Nanobody design against a Syntrophothermus Se/S carrier-like protein

The target is the putative Se/S carrier protein-like domain-containing protein from Syntrophothermus.

Target sequence: MEEVDWYVLFPNHHEGLRLYRKLQVHGISCTIAPTPRAVSCCCGISLVVPAEAVDEVKAVAETVQVKVEGIVPVAKRKQWKYRSS

Starting nanobody, numbered sequentially along the chain: QVQLQESGGGLVQAGGSLRLSCAASGSISSFNILGWYRQAPGKQRELVAVIVRGAIDYADSVKGRFTISRDNAKNTVYLQMDSLRPEDTAVYYCNAYTFSGGSQQYWGQGTQVTVSS

This is the structural model for those sequences.
């Protein structure tokens, strides 16, 4: 079954960490991750968020005035880089 | 379509208190994000307080002095402002987000708060 991870992209690390902290305050699930090369932008740090939270994350970013470059779907890798055998 | 209307602004001396109200034309229990912003003359609008998922966050400049709350039965969001300072002088705006049918954001028209020394 093909699934995607949603990546929130930022112009710089400051904006990314600011949104991360705000999402943590509000109990919104997110994980700091390297920006995938396939969707590269100016910042190497992204936030991975659940699909059901994408609209809420957009709204929180606007509410707390964090600049977001985009929120894009990226196919889940098989995670061979992080897999346990 | 939802309308937000602020009230409770006015002139107050430094150290005083005001309570702002934001009445909604629809149920506020359906809003995902509720907040207050302010804009002083010549400055950008800034977040004052927000409720998301029942958790509250405040701007550092107002923490400990301002309290946001909601009353779902009255469809009203409040901002209790204590220990007011002249730098709190601004137009205060109520703001709400709903995700029903896509993201929609609503703003009130604003209420003036003026704090004299």
């Amino acid at each position: 079954m093909e699934e995607v991870d949603w990546y929130v992209l930022f112009p710089n690390h400051h904006e990314g960490l600011r949104l991360y902290r705000k999402l943590q305050v509000h109990g919104i699930s997110c994980t700091i991750a390297p920006t995938p090369r396939a969707v590269s932008c100016c910042c190497g740090i992204s936030l991975v968020v659940p699909a059901e939270a994408v609209d809420e994350v957009k709204a929180v970013a606007e509410t707390v005035q964090v600049k977001v470059e985009g929120i894009v779907p990226v196919a889940k890798r098989k995670q061979w880089k992080y897999r346990s055998s | 379509q939802v309308q937000l209307q602020e009230s409770g602004g006015g002139l107050v001396q430094a150290g005083g208190s005001l309570r702002l109200s934001c009445a909604a034309s629809g149920s506020i229990s359906s809003f995902n994000i509720l907040g207050w912003y302010r804009q002083a003359p010549g400055k950008q609008r800034e977040l004052v307080a927000v409720i998301v998922r029942g958790a509250i966050d405040y701007a550092d400049s107002v923490k400990g002095r301002f309290t946001i709350s909601r009353d779902n039965a009255k469809n009203t969001v409040y901002l209790q402002m204590d220990s007011l300072r002249p730098e709190d002088t601004a137009v205060y705006y109520c703001n709400a987000y709903t995700f029903s049918g896509g993201s929609q954001q609503y703003w009130g028209q604003g209420t003036q708060v003026t704090v004299s020394s």

All structures and outcomes described here are computational predictions, and none has been measured.

The first step, D57F/Y97K, gives a poorer predicted binder than the starting design. In the starting nanobody, D57 of CDR2 forms a salt bridge with target K22 and rests against V25, while Y97 of CDR3 lies on target A59 and E62 and hydrogen bonds to the latter. The variant cannot be placed reliably on the target, so its contacts are unknown. Phenylalanine cannot pair with a lysine as aspartate does, but either change could be responsible, and neither is kept.

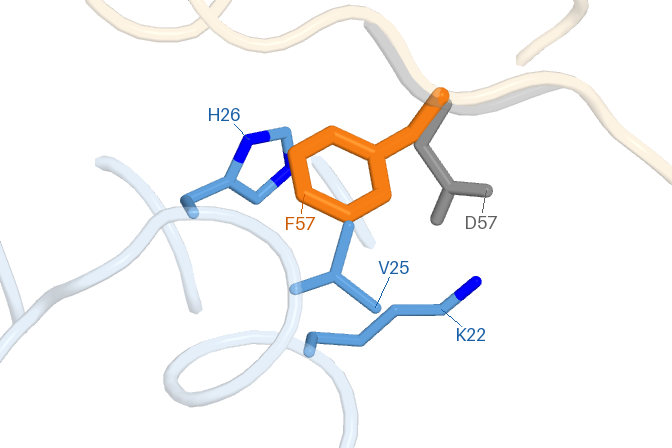
D57F laid onto the earlier design's pose, with the old side chain in gray, the new one in orange and target K22, V25 and H26 in blue. Dashes in these pictures mark polar contacts in a single prediction; the text goes by what most predictions agree on, which may be fewer bonds.

I33Y also makes the starting design a poorer predicted binder. I33, in CDR1, sits against A59 and V60, small nonpolar residues on a target helix. With tyrosine there, no dependable pose emerges. The ring and its hydroxyl may not fit a spot that suits a compact aliphatic group, and isoleucine stays.

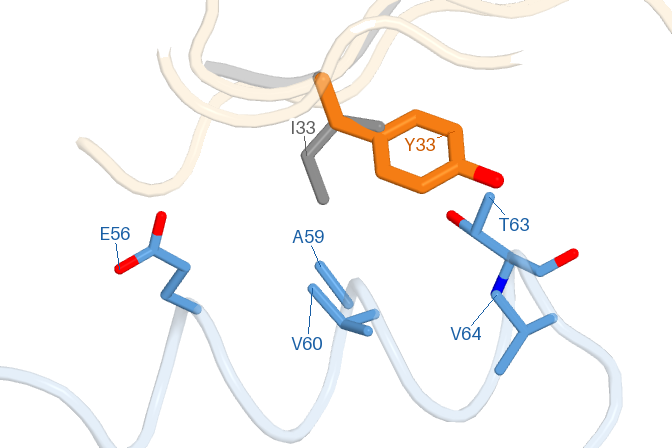
I33Y laid onto the earlier design's pose, near target A59, V60 and T63.

With F99L, the nanobody is a better predicted binder. F99 in CDR3 lies across target D55, E56 and A59, and leucine keeps the two acidic neighbours while letting go of A59. A lost contact does not explain a gain, though a smaller side chain may sit more easily beside those carboxylates than a rigid ring. This becomes the best design so far.

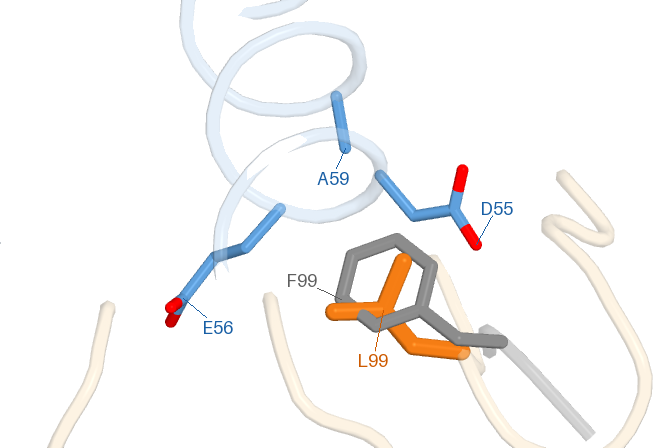
F99L beside target D55, E56 and A59.

The next step, I56L/Q105R, yields a better predicted binder than the best design so far, and both changes are carried forward. Both lie at the rim of the interface. In CDR2, I56 only grazes target H26, and leucine grazes V25 as well. In CDR3, Q105 brushes target E62, and arginine brushes both E62 and T63. A positive charge near E62 could help, but such faint contacts do not settle the cause or say which change matters.

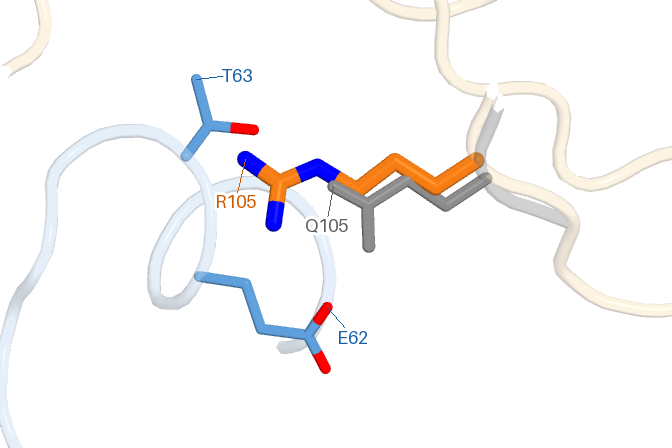
Q105R near target E62 and T63.

R53S/R105F is a far poorer predicted binder and is dropped. R53 in CDR2 does three jobs on the target: it hydrogen bonds to the backbone of G27, leans on I28 in the same loop, and forms a salt bridge with E56 on a helix. Serine is short and uncharged, and phenylalanine at 105 removes a second positive charge, near target E62. The variant has no reliable pose. R53 has more contacts to lose, but the two effects cannot be separated here.

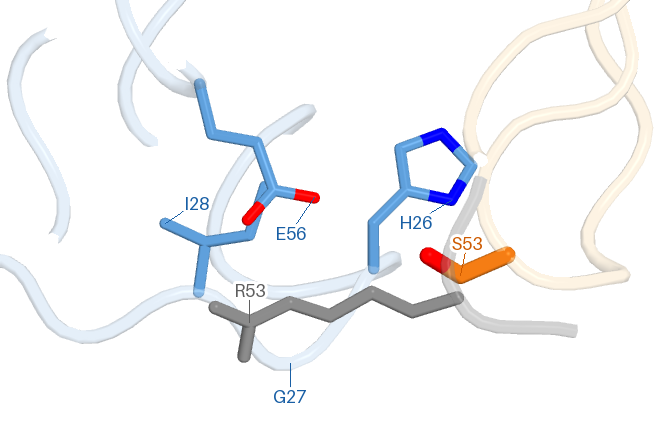
R53S with target H26, G27, I28 and E56.

Changing the two CDR2 positions in R53Y/L56I likewise produces a far poorer predicted binder, again with an uncertain placement. Tyrosine has bulk and a hydrogen bond donor but no charge to offer target E56. L56I merely restores the starting residue at a marginal contact, so suspicion falls mainly on the loss of R53. The best design so far is unchanged.

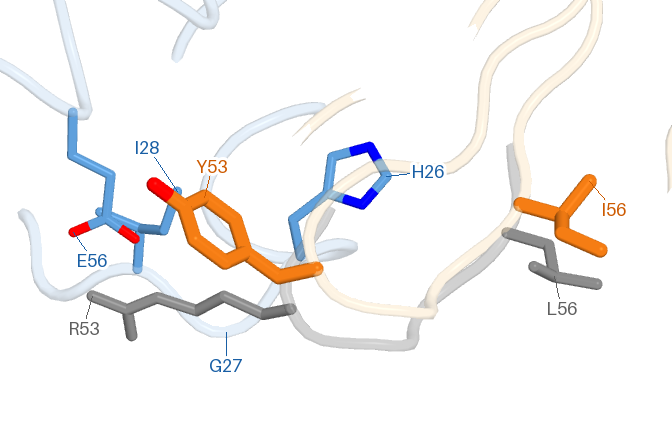
R53Y/L56I with target H26, G27, I28 and E56.

R53K on its own is a poorer predicted binder. Lysine keeps the salt bridge with target E56 and packs against both E56 and I28, but the hydrogen bond to the G27 backbone disappears. Charge is apparently only part of the requirement. Arginine's broad guanidinium group can serve the carboxylate and the backbone together, which lysine's single amino group does not manage here. R53 is retained.

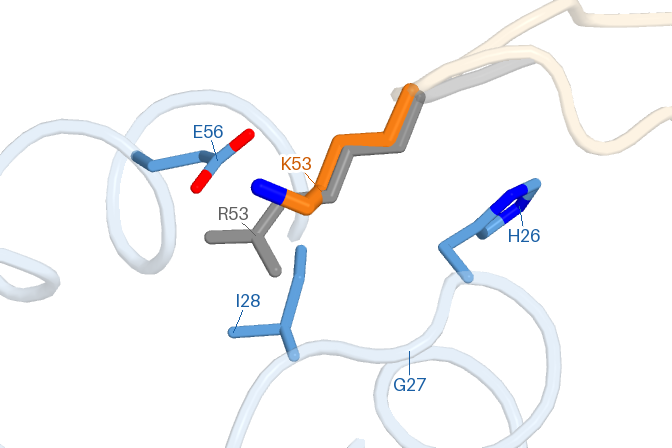
R53K with target H26, G27, I28 and E56.

The step R53Q/L56V leaves a far poorer predicted binder. Glutamine still touches target E56, but a neutral hydrogen bond replaces the salt bridge, and the contacts with G27 and I28 are gone. Valine at 56 skims target V25 and H26 much as leucine does. CDR3 is affected too: binder Y97 loses its packing and hydrogen bond with target E62, while R105 picks up a hydrogen bond to T63. Weakening the hold at 53 may let the whole nanobody shift, although L56V could contribute. Both changes are discarded.

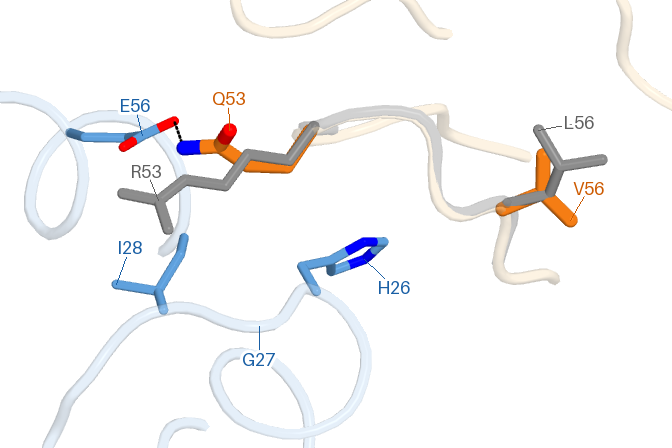
R53Q/L56V with target H26, G27, I28 and E56.

I33R turns the best design so far into a far poorer predicted binder. In that design I33 nestles against target A59, V60 and T63, and the arginine variant finds no convincing pose. A long, charged side chain probably cannot be accommodated on this mostly nonpolar patch, so I33 remains.

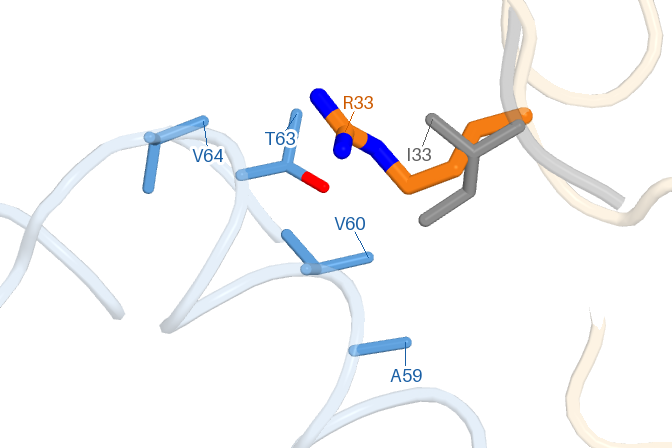
I33R laid onto the earlier design's pose, near target A59, V60, T63 and V64.

A far poorer predicted binder also comes from R53S/Y97Q, which is set aside. It removes the arginine that links target G27, I28 and E56, along with the ring that covers A59 and E62. Glutamine could in principle still hydrogen bond to E62, but the pose is too uncertain to tell. The result fits the other replacements of R53 and says little about position 97 alone.

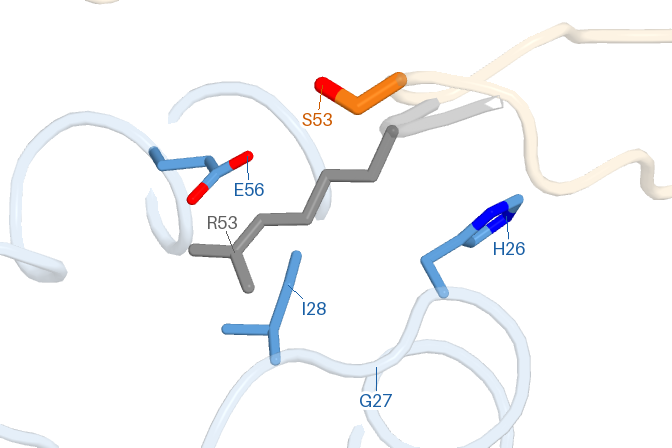
R53S laid onto the earlier design's pose, with target H26, G27, I28 and E56.

Y58F is about as good a predicted binder as the best design so far. This CDR2 residue has only a glancing contact with target K22, with or without its hydroxyl, which therefore seems to contribute little. The change is not adopted.

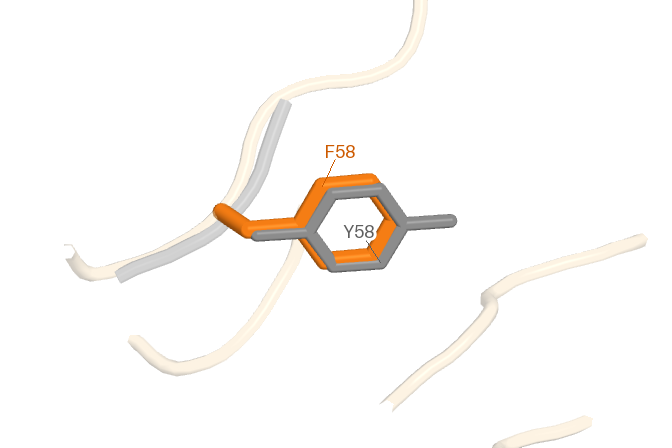
Y58F, with no target residue close enough to be drawn.

Combining I33V/D57L gives a far poorer predicted binder with no trustworthy pose. Valine is one carbon smaller than isoleucine and may fill the space against target A59, V60 and T63 less well. Leucine resembles aspartate in shape but cannot form the salt bridge with target K22. Either loss could matter, and neither change is kept.

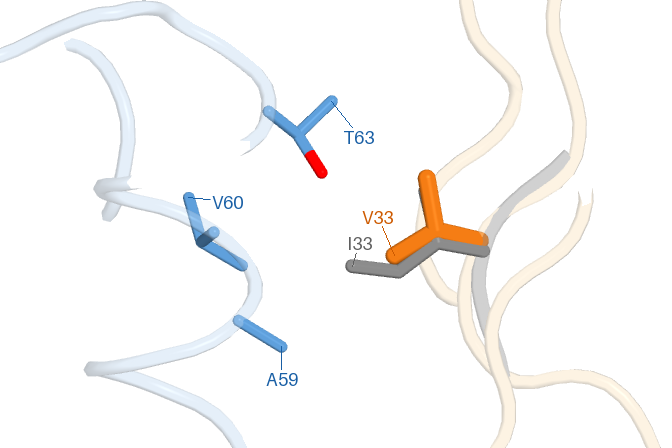
I33V laid onto the earlier design's pose, near target A59, V60 and T63.

D57I alone is enough to make a far poorer predicted binder, and its position on the target is again unresolved. Isoleucine might seem a good neighbour for target V25, but it leaves K22 without its partner. The carboxylate appears to be worth more than extra nonpolar surface, which would also fit the variants carrying phenylalanine or leucine here. D57 stays.

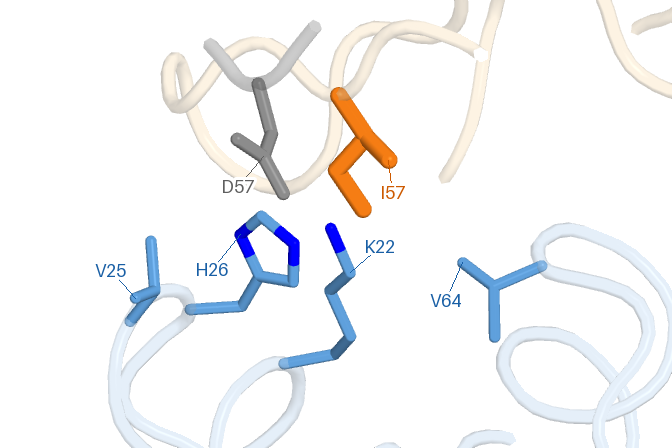
D57I with target K22, V25, H26 and V64.

Y97K/S103I, both in CDR3, is a better predicted binder and becomes the best design so far. Lysine at 97 gives up tyrosine's contact with target A59, but forms a salt bridge with E62 where there was a hydrogen bond, and also hydrogen bonds to T63. S103 has no consistent contact, whereas isoleucine packs against target K58 and A59, so A59 stays covered. Binder R105 now settles against E62 as well. The two changes look complementary, one supplying charge and the other nonpolar packing, and neither can be credited alone. Since Y97K works in this company, the first step's result may owe more to D57F.

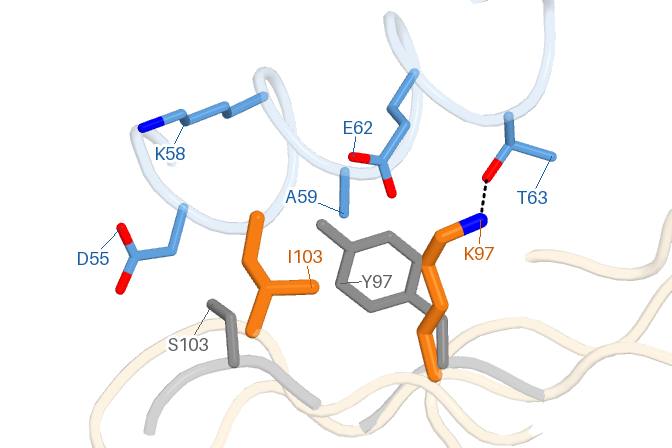
Y97K/S103I with target D55, K58, A59, E62 and T63.

F31L/S100R is neither a better nor a poorer predicted binder. Position 31 in CDR1 and position 100 in CDR3 make no lasting contact with the target before or after. The added positive charge finds no partner, and the pair is not carried forward.

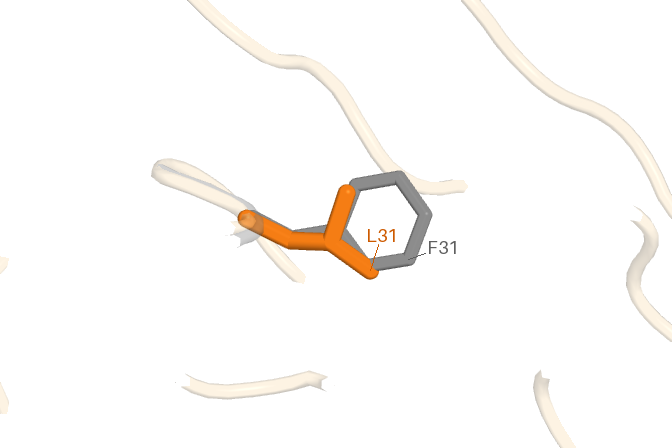
F31L, with no target residue close enough to be drawn.

Restoring the starting residue with L99F gives a poorer predicted binder. In the best design so far, L99 touches only target E56, while phenylalanine spreads over D55, E56 and A59. The ring again touches more and fares worse, so the contacts alone do not account for the result. The preference for leucine now holds in two backgrounds, and L99 is kept.

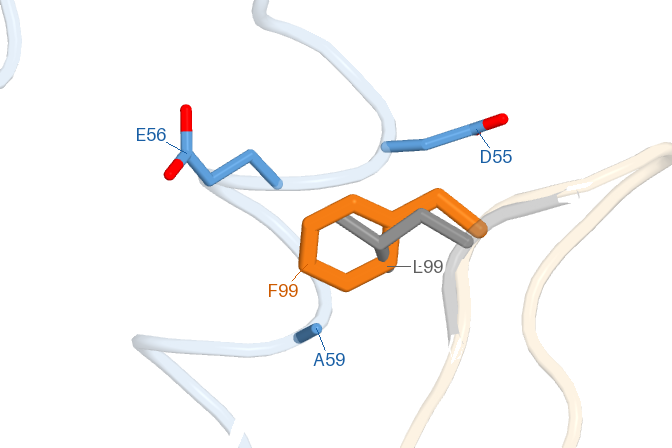
L99F beside target D55, E56 and A59.

Tried alone, F31L makes an essentially equivalent predicted binder. Neither side chain engages the target steadily, in keeping with the neutral result for F31L/S100R, and F31 is left in place.

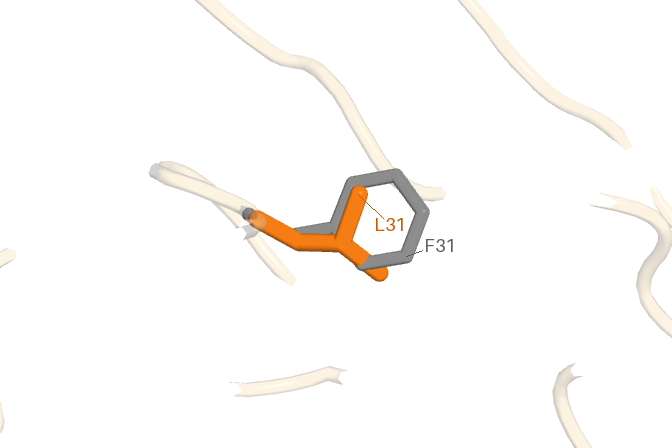
F31L on its own, with no target residue near enough to be drawn.

The best design overall carries I56L/Y97K/F99L/S103I/Q105R. It is a far better predicted binder than the starting nanobody, and its interface is modelled with confidence.

Final sequence: QVQLQESGGGLVQAGGSLRLSCAASGSISSFNILGWYRQAPGKQRELVAVIVRGALDYADSVKGRFTISRDNAKNTVYLQMDSLRPEDTAVYYCNAKTLSGGIQRYWGQGTQVTVSS

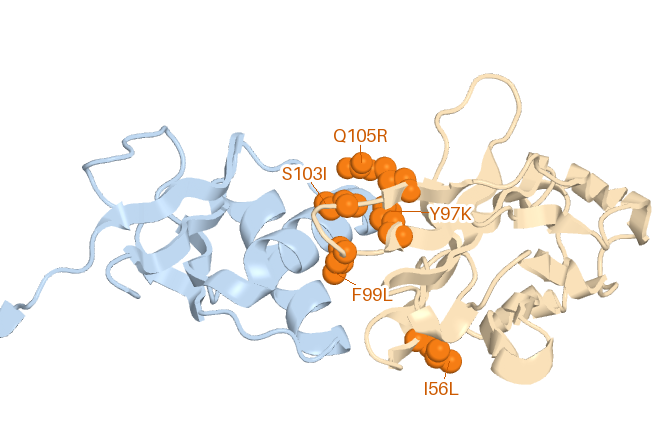
The final complex, with the target in pale blue, the binder in pale orange and the side chains that differ from the start as orange spheres.

Against this target, the predictions favor a nonpolar centre flanked by matched charges. Binder I33 covers target A59, V60 and T63, and is best left as a compact aliphatic residue. Around it, Y37, L47, V50 and V52 pack along target V60, T63 and V64, Y37 hydrogen bonds to the T63 backbone, and the binder's main chain hydrogen bonds to target H26 and Q65. Those supporting positions are never varied, so their preferences are untested.

On the CDR2 side, the predictions favor arginine at 53, reaching both target E56 and the G27 backbone, and aspartate at 57, facing target K22. In CDR3 they favor leucine over phenylalanine at 99, and the combination of K97 and R105, both salt-bridged to target E62 in the final model, with I103 against target K58 and A59. They disfavor a bulky or charged residue at 33, a hydrophobic one at 57, and every replacement tried for R53, even lysine. The changes tried at 31, 58 and 100, which have little or no contact with the target, make no appreciable predicted difference.